Designing a minibinder against a DUF4376 domain-containing protein

The target is a DUF4376 domain-containing protein, with this sequence: MAKAKNTYSWNCKTVDCYPSKDDNTDVVYNIHWRYTCTSDKVDAESNPYTATIIGTQVISTDDITDFIPFSDLTNAKVTEWCESALGAEKVDEMKSNLDAQIAEKINPTSVTLSVSE

The starting binder: SEFELSEDEIVERIEEEVQELFIEYGITNAFAIITAKKGKLTIKFYFSGIKNLKSLKKFLKRVEELAKEYDYQIV

Predicted starting complex, target first:
């Protein structure tokens, strides 16, 4: 079994906001995230093997000292908030799960085939 | 043919629909692992800090309905 070289990326672009809170506009309180693992290995159609976990993560809005206007927010910044709230242990668990999903797609433990008539 | 969805395509569609259901029912601090193999879908949820069991039960019922729709298409 050849080991895949996995890379991981976040999509945290979808957020829930309070339209107004503590004199700030569009205050993010919940993040709808996707965490995708992409292998350097490709299938028969030259598409990389991928696997994704999805979820939601509430973040604190009780003590905002460095508010960022929504127009200045980026995926990278919201990702920082998401990872901080989830915690390193949880993110590591997700990476392990994604690695297992990728490994199964590359080398399935079973297959289903149909016999010709 | 264009009428046959791969398991990866079905998983992606279900991921999108589940995320919409998270929004609809106000589910927070949750994640889902959705996989398909041998024409079967597996959806695992992990929840923390659940405050509204009524909304959670409704959410799960909607997920069951969604999964049945795709099981018919896969199987």
């Amino acid at each position: 079994m050849a080991k895949a070289k996995n890379t991981y990326s976040w999509n945290c672009k979808t957020v829930d906001c309070y339209p107004s809170k503590d004199d700030n506009t569009d205050v993010v309180y919940n993040i709808h995230w996707r965490y995708t693992c992409t292998s350097d290995k490709v299938d028969a159609e030259s598409n990389p093997y991928t696997a994704t976990i999805i979820g939601t993560q509430v973040i604190s809005t009780d003590d905002i000292t460095d508010f960022i206007p929504f127009s200045d927010l980026t995926n990278a910044k919201v990702t920082e908030w998401c990872e901080s709230a989830l915690g390193a242990e949880k993110v590591d668990e997700m990476k392990s799960n994604l690695d297992a999903q990728i490994a199964e797609k590359i080398n399935p433990t079973s297959v289903t085939l149909s016999v010709s008539e | 043919s264009e009428f046959e969805l791969s398991e990866d395509e079905i998983v992606e569609r279900i991921e999108e629909e589940v995320q919409e259901l998270f929004i609809e029912y106000g589910i927070t601090n949750a994640f889902a692992i959705i996989t398909a193999k041998k024409g079967k879908l597996t959806i695992k949820f992990y929840f923390s800090g659940i405050k509204n069991l009524k909304s959670l039960k409704k959410f799960l019922k909607r997920v069951e309905e969604l999964a049945k729709e795709y099981d018919y298409q896969i199987v």

All structures and outcomes here are computed, and none has been checked by experiment.

Q: The first parent is the starting binder. Its Thr28 rests on the target's Val58, Ala30 makes backbone hydrogen bonds with Thr56, and Ile33 lies against Ile53. What follows from threonine 28 to serine, alanine 30 to glutamine and isoleucine 33 to methionine?

A: Predicted affinity falls sharply, so the parent stays. Met33 reaches the target's Asn97 and Gln101, but Ser28 only grazes Val58, and hydrogen bonding to Thr56 thins. A loosened binder loop may be responsible.

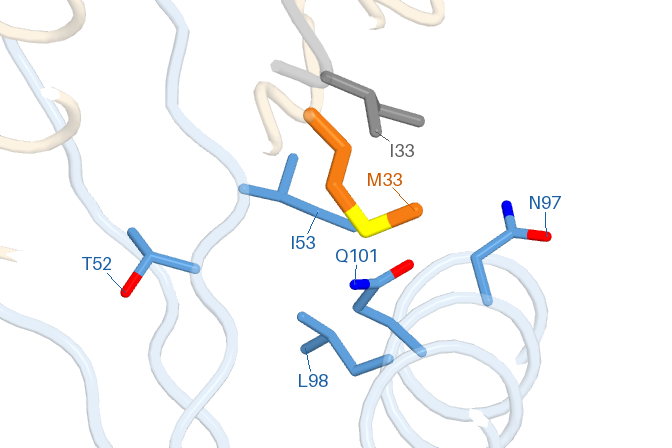
Isoleucine 33 to methionine near Ile53, Asn97 and Gln101, with the old side chain gray, the new orange and target residues blue. In every panel, a dashed line is a polar contact in that particular model; the text goes by what most predictions agree on, which may be fewer bonds.

Q: Binder Ala32 pairs backbones with the target's Ile54, Lys37 forms a salt bridge with Glu104, and Lys38 hydrogen-bonds to Ser110. What about alanine 32 to leucine, lysine 37 to leucine and lysine 38 to aspartate?

A: Again predicted affinity falls steeply. Leu32 keeps the pairing, but Leu37 and Asp38 hardly reach the target. The lost salt bridge is one plausible cost.

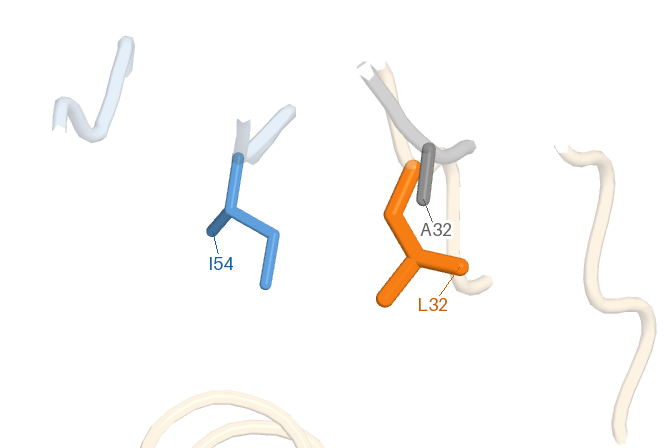
Alanine 32 to leucine beside the target's Ile54.

Q: Binder Glu15 forms a salt bridge with the target's Arg34 and touches Thr52 and Ile54, while Lys38 bonds to Ser110. How does a mutant with glutamate 15 to glutamine and lysine 38 to aspartate fare?

A: Predicted affinity rises, and this becomes the parent. Gln15 hydrogen-bonds to both the target's Arg34 and the Thr52 backbone, and Asp38 bonds to Thr112. An amide can donate as well as accept hydrogen bonds, which may suit this spot, though neither substitution is tested alone.

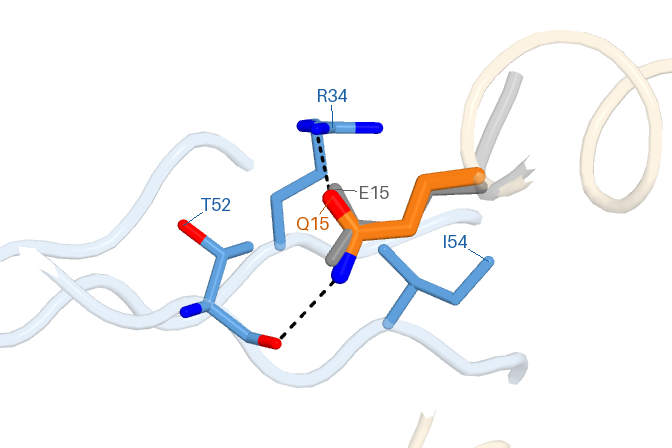
Glutamate 15 to glutamine among the target's Arg34, Thr52 and Ile54.

Q: Binder Glu16 skims the target's Arg34, while Val18 and Ala32 meet Ile54. What comes of glutamate 16 to valine, valine 18 to threonine and alanine 32 to isoleucine?

A: Predicted affinity falls. Thr18 still touches the target's Ile54, while Ile32 keeps only the backbone pairing. A polar hydroxyl and a bulky branch may both sit poorly beside this hydrophobic residue.

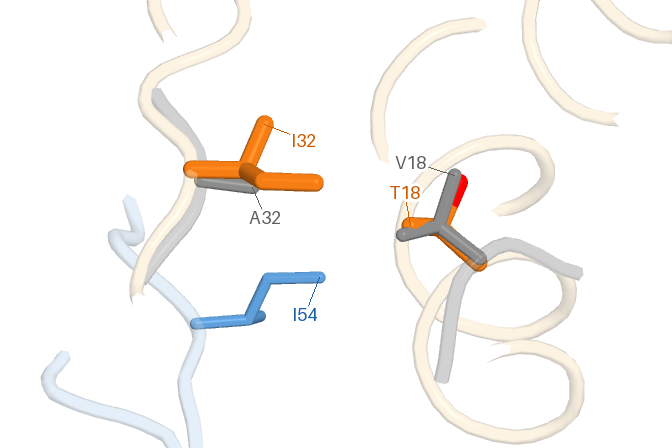
Alanine 32 to isoleucine and valine 18 to threonine around the target's Ile54.

Q: Binder Asn29 hydrogen-bonds to the target's Thr56, Gln57 and Val58, Lys37 pairs with Glu104, and Glu16 brushes Arg34. What happens with glutamate 16 to lysine, asparagine 29 to leucine and lysine 37 to glutamate?

A: There is a large fall in predicted affinity. Leu29 lies against the target's Gln57 and Val58 without bonding to them, and Glu37 puts negative charge beside Glu104. Lost hydrogen bonds and repulsion probably both contribute.

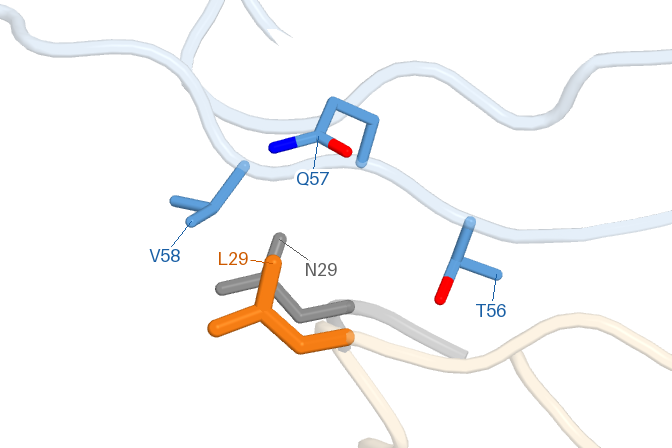
Asparagine 29 to leucine along the target's Thr56, Gln57 and Val58.

Q: The parent's Gln19 touches the target's His32, and Thr28 touches Val58. What do glutamine 19 to leucine and threonine 28 to valine do?

A: Predicted affinity holds steady, and the parent is kept. Leu19 adds the target's Gly55, and Val28 stays on Val58. Binder Glu16 takes up Arg34 as Gln15 releases it, perhaps an even trade.

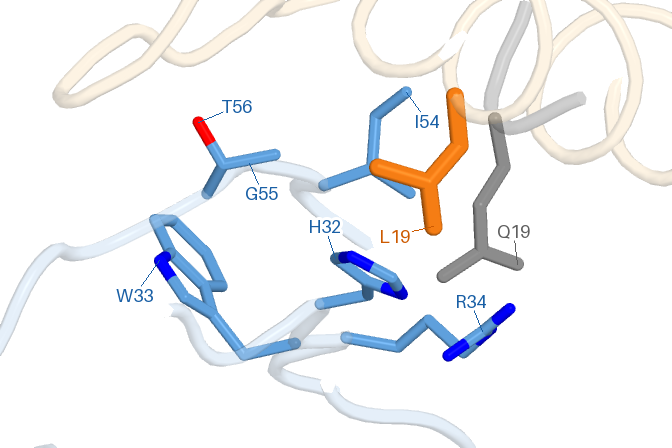
Glutamine 19 to leucine near the target's His32, Arg34 and Gly55.

Q: Binder Gln19 and Ile23 both lean on the target's His32, and Ser48 has no lasting contact. What about glutamine 19 to leucine, isoleucine 23 to lysine and serine 48 to lysine?

A: The mutant is predicted to bind much like the parent. Leu19 meets the target's Arg34, Ile54 and Gly55, Lys23 forms a salt bridge with Asp16, and Lys48 stays free. Losses elsewhere, including binder Phe22's contact with Ile54, may cancel these gains.

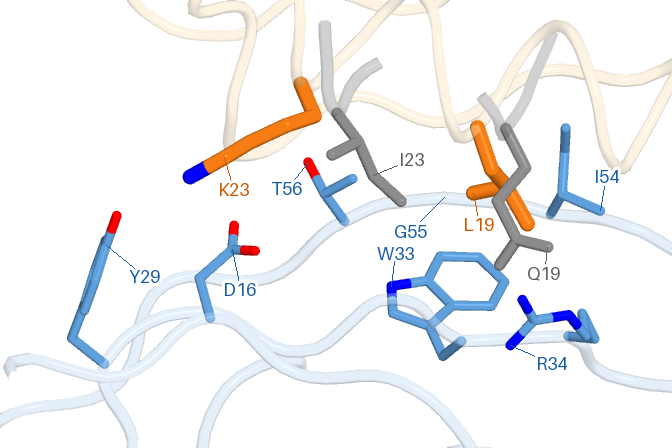
Glutamine 19 to leucine and isoleucine 23 to lysine, with the target's Asp16, Arg34 and Ile54.

Q: Binder Phe22 covers the target's Ile54 and Thr56, Ala32 adjoins Ile54, and Thr35 touches Gln101. How do phenylalanine 22 to tryptophan, alanine 32 to tryptophan and threonine 35 to lysine turn out?

A: Predicted affinity falls a long way, and the mutant cannot be placed reliably on the target. With no contacts to read, crowding by the tryptophans is only a guess.

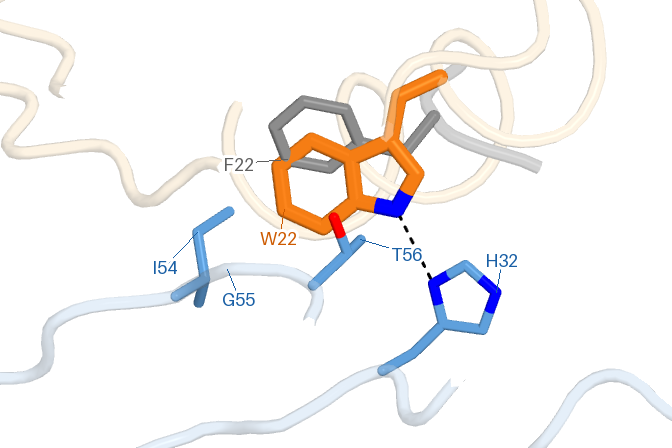
Phenylalanine 22 to tryptophan with the target's His32, Ile54, Gly55 and Thr56.

Q: Binder Val18 and Ala32 both contact the target's Ile54. What follows from valine 18 to phenylalanine and alanine 32 to phenylalanine?

A: Predicted affinity falls heavily. Phe32 still meets the target's Ile54, but binder Phe18 and Phe22 both lose it. The added rings may push the binder's helix away.

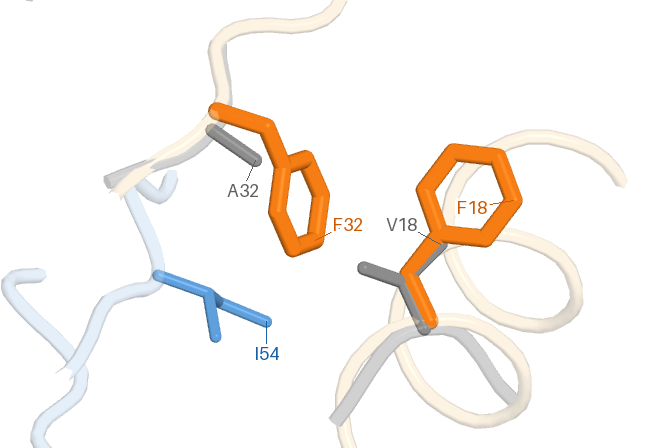
Alanine 32 to phenylalanine and valine 18 to phenylalanine at the target's Ile54.

Q: Binder Ile23 touches the target's His32, the Ile27 backbone bonds to Thr56, and Ala32 pairs with Ile54. What of isoleucine 23 to serine, isoleucine 27 to leucine and alanine 32 to lysine?

A: The fall in predicted affinity is large. Ser23 and Leu27 lose steady contact, and Lys32 bonds to the target's Ile54 backbone without the former strand pairing. Disrupting that pairing is a likely cost.

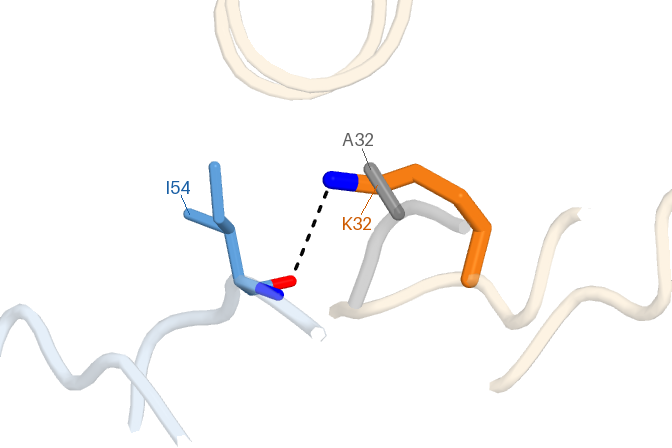
Alanine 32 to lysine next to the target's Ile54.

Q: Binder Gln19 and Ile23 rest on the target's His32, and Lys37 engages Glu104 and the Ser110 backbone. What happens with glutamine 19 to isoleucine, isoleucine 23 to lysine and lysine 37 to phenylalanine?

A: Predicted affinity falls. Ile19 meets the target's Arg34 and Ile54, Lys23 stays on His32, and Phe37 settles against Pro108. Since an earlier mutant tolerated Lys23 and a hydrophobic residue at 19, suspicion rests on losing Lys37's polar bonds.

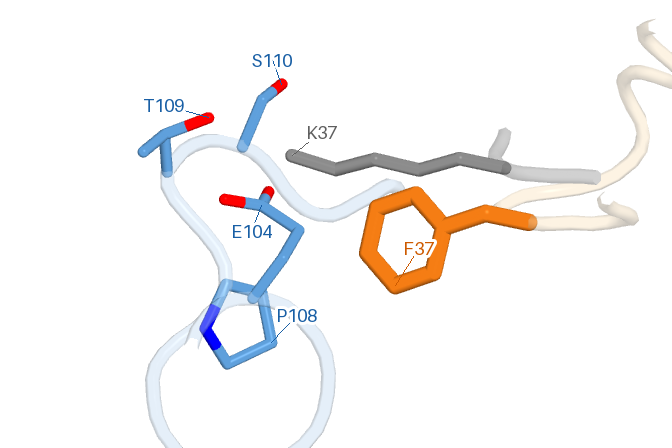
Lysine 37 to phenylalanine near the target's Glu104, Pro108 and Ser110.

Q: Binder Glu16 grazes the target's Arg34, Phe22 covers Ile54 and Thr56, and Ile33 touches Ile53 and Asn97. What about glutamate 16 to aspartate, phenylalanine 22 to methionine and isoleucine 33 to arginine?

A: Here predicted affinity falls. Binder Asp16 gains a salt bridge to the target's Arg34, but Met22 loses Ile54. Arg33 keeps the same neighbours, so the cost may come from placing charge beside hydrophobic Ile53.

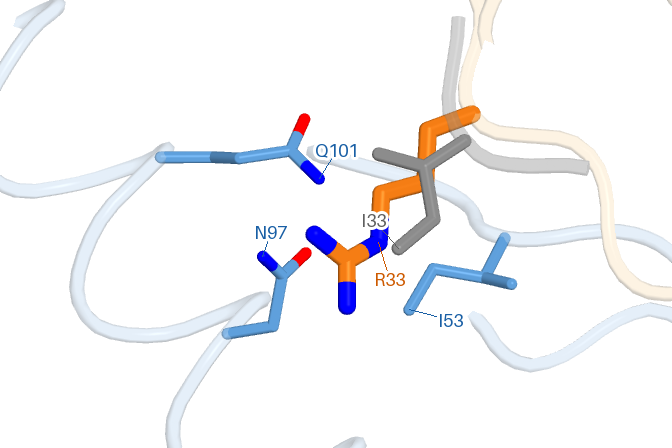
Isoleucine 33 to arginine by the target's Ile53, Asn97 and Gln101.

Q: Binder Phe3 and Ile10 make no stable target contact, while Val18 touches the target's Ile54. What comes of phenylalanine 3 to tyrosine, isoleucine 10 to valine and valine 18 to isoleucine?

A: Predicted affinity is essentially unchanged, so the parent remains. Tyr3 and Val10 stay off the interface, and Ile18 keeps the target's Ile54, suggesting room for a modestly larger aliphatic group.

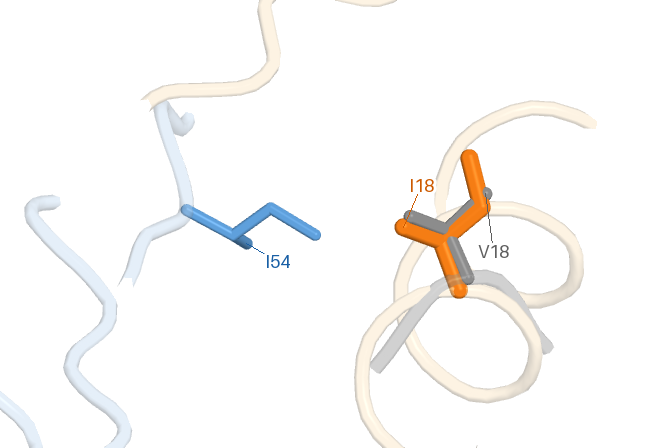
Valine 18 to isoleucine against the target's Ile54.

Q: Binder Phe22 lies on the target's Ile54 and Thr56, and Phe31 on Trp33, Ile53 and Lys90. How do phenylalanine 22 to isoleucine and phenylalanine 31 to tyrosine fare?

A: Predicted affinity stays level. Ile22 retains only the target's Thr56, and Tyr31 keeps the old ring's partners. Apparently position 22 need not be aromatic.

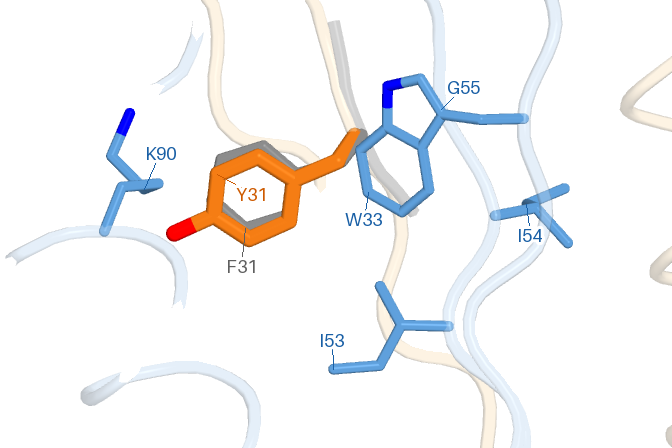
Phenylalanine 31 to tyrosine among the target's Trp33, Ile53 and Lys90.

Q: Binder Ile23 meets the target's His32, Ala32 pairs with Ile54, and Lys37 holds Glu104 and Ser110. What follows from isoleucine 23 to lysine, alanine 32 to arginine and lysine 37 to leucine?

A: Predicted affinity falls drastically, and no trustworthy binding arrangement emerges. Contacts cannot explain this, but every earlier mutant altering binder position 32 or 37 also lost ground.

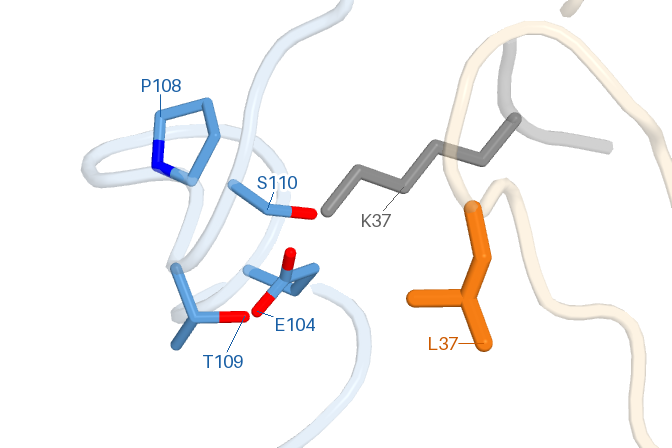
Lysine 37 to leucine, laid onto the parent's pose, near the target's Glu104 and Ser110.

Q: Binder Ile10 is off the interface, Thr28 touches the target's Val58, and Phe31 touches Trp33, Ile53 and Lys90. What about isoleucine 10 to valine, threonine 28 to lysine and phenylalanine 31 to isoleucine?

A: Predicted affinity rises, making this the new parent. Val10 remains free, Lys28 adds the target's Tyr29 and Asn30, and Ile31 exchanges Ile53 for Met94. Binder Gln19 also regains hydrogen bonds to the target's Trp33 backbone and Arg34. A smaller hydrophobic group at 31 may seat the binder better, though no substitution is isolated.

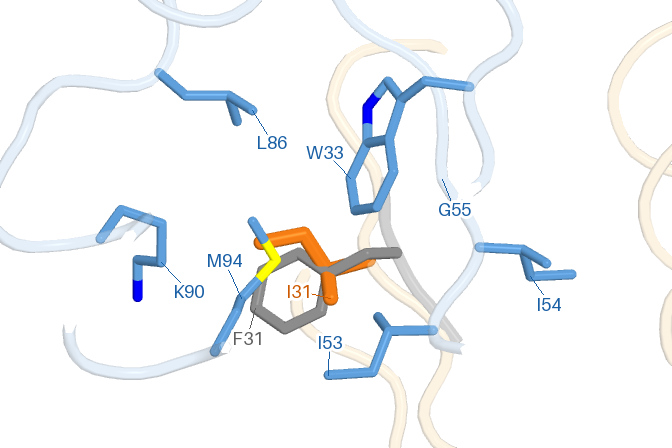
Phenylalanine 31 to isoleucine amid the target's Trp33, Ile53, Lys90 and Met94.

Q: Binder Gln15 now bonds to the target's Arg34 and Thr52, Gln19 bonds to Trp33 and Arg34, and Lys28 touches Tyr29, Asn30 and Val58. What happens with glutamine 15 to histidine, glutamine 19 to leucine and lysine 28 to threonine?

A: Predicted affinity barely moves, and the parent stays. His15 keeps the bond to the target's Thr52 backbone, Leu19 rests on Arg34 and Ile54, and Thr28 on Asn30 and Val58. Binder Glu16 pairs with Arg34, perhaps compensating for lost hydrogen bonds. Tolerating Thr28 again hints that Ile31 mattered more to the previous gain.

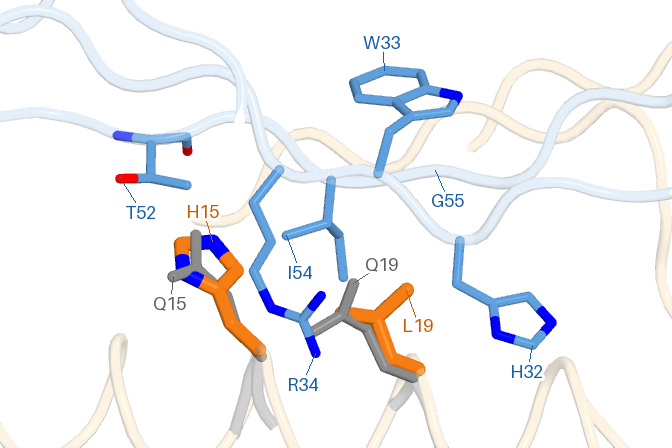
Glutamine 19 to leucine and glutamine 15 to histidine around the target's Arg34, Thr52 and Ile54.

The best design carries Val10, Gln15, Lys28, Ile31 and Asp38, and is predicted to bind far better than the start: SEFELSEDEVVERIQEEVQELFIEYGIKNAIAIITAKDGKLTIKFYFSGIKNLKSLKKFLKRVEELAKEYDYQIV

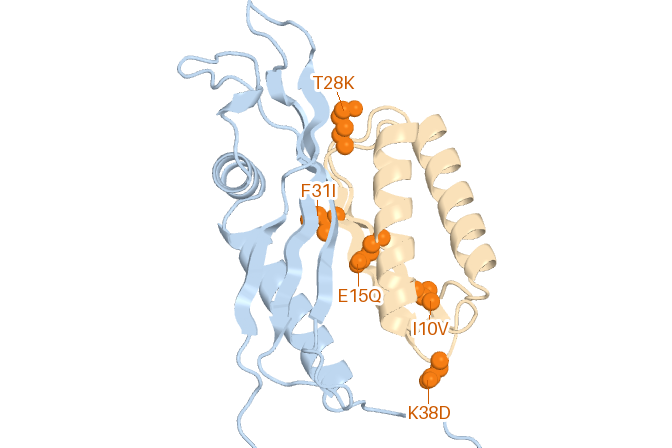
The whole final complex, target pale blue and binder pale orange, with side chains that differ from the start as orange spheres.

The predictions favor a binder whose residues 29 to 32 pair backbones with the target's strand at Ile54 and Thr56. They favor Asn29 for its hydrogen bonds and small alanine at 32: every larger replacement there fared worse, although always alongside other substitutions. Hydrophobic binder residues suit the surrounding surface, with valine or isoleucine at 18 against Ile54, phenylalanine or isoleucine at 22 against Thr56, Ile31 against Trp33 and Met94, and Ile33 against Ile53.

Among polar contacts, the predictions favor Lys37 opposite the target's Glu104, a hydrogen-bond donor at 15 for the Thr52 backbone, and Asp38 near Thr112. Binder positions 19, 23 and 28 accept some variety. The changes to avoid, by these predictions, are added bulk around the target's Ile54, charge beside Ile53, and a hydrophobic or acidic residue in place of the binder's Lys37.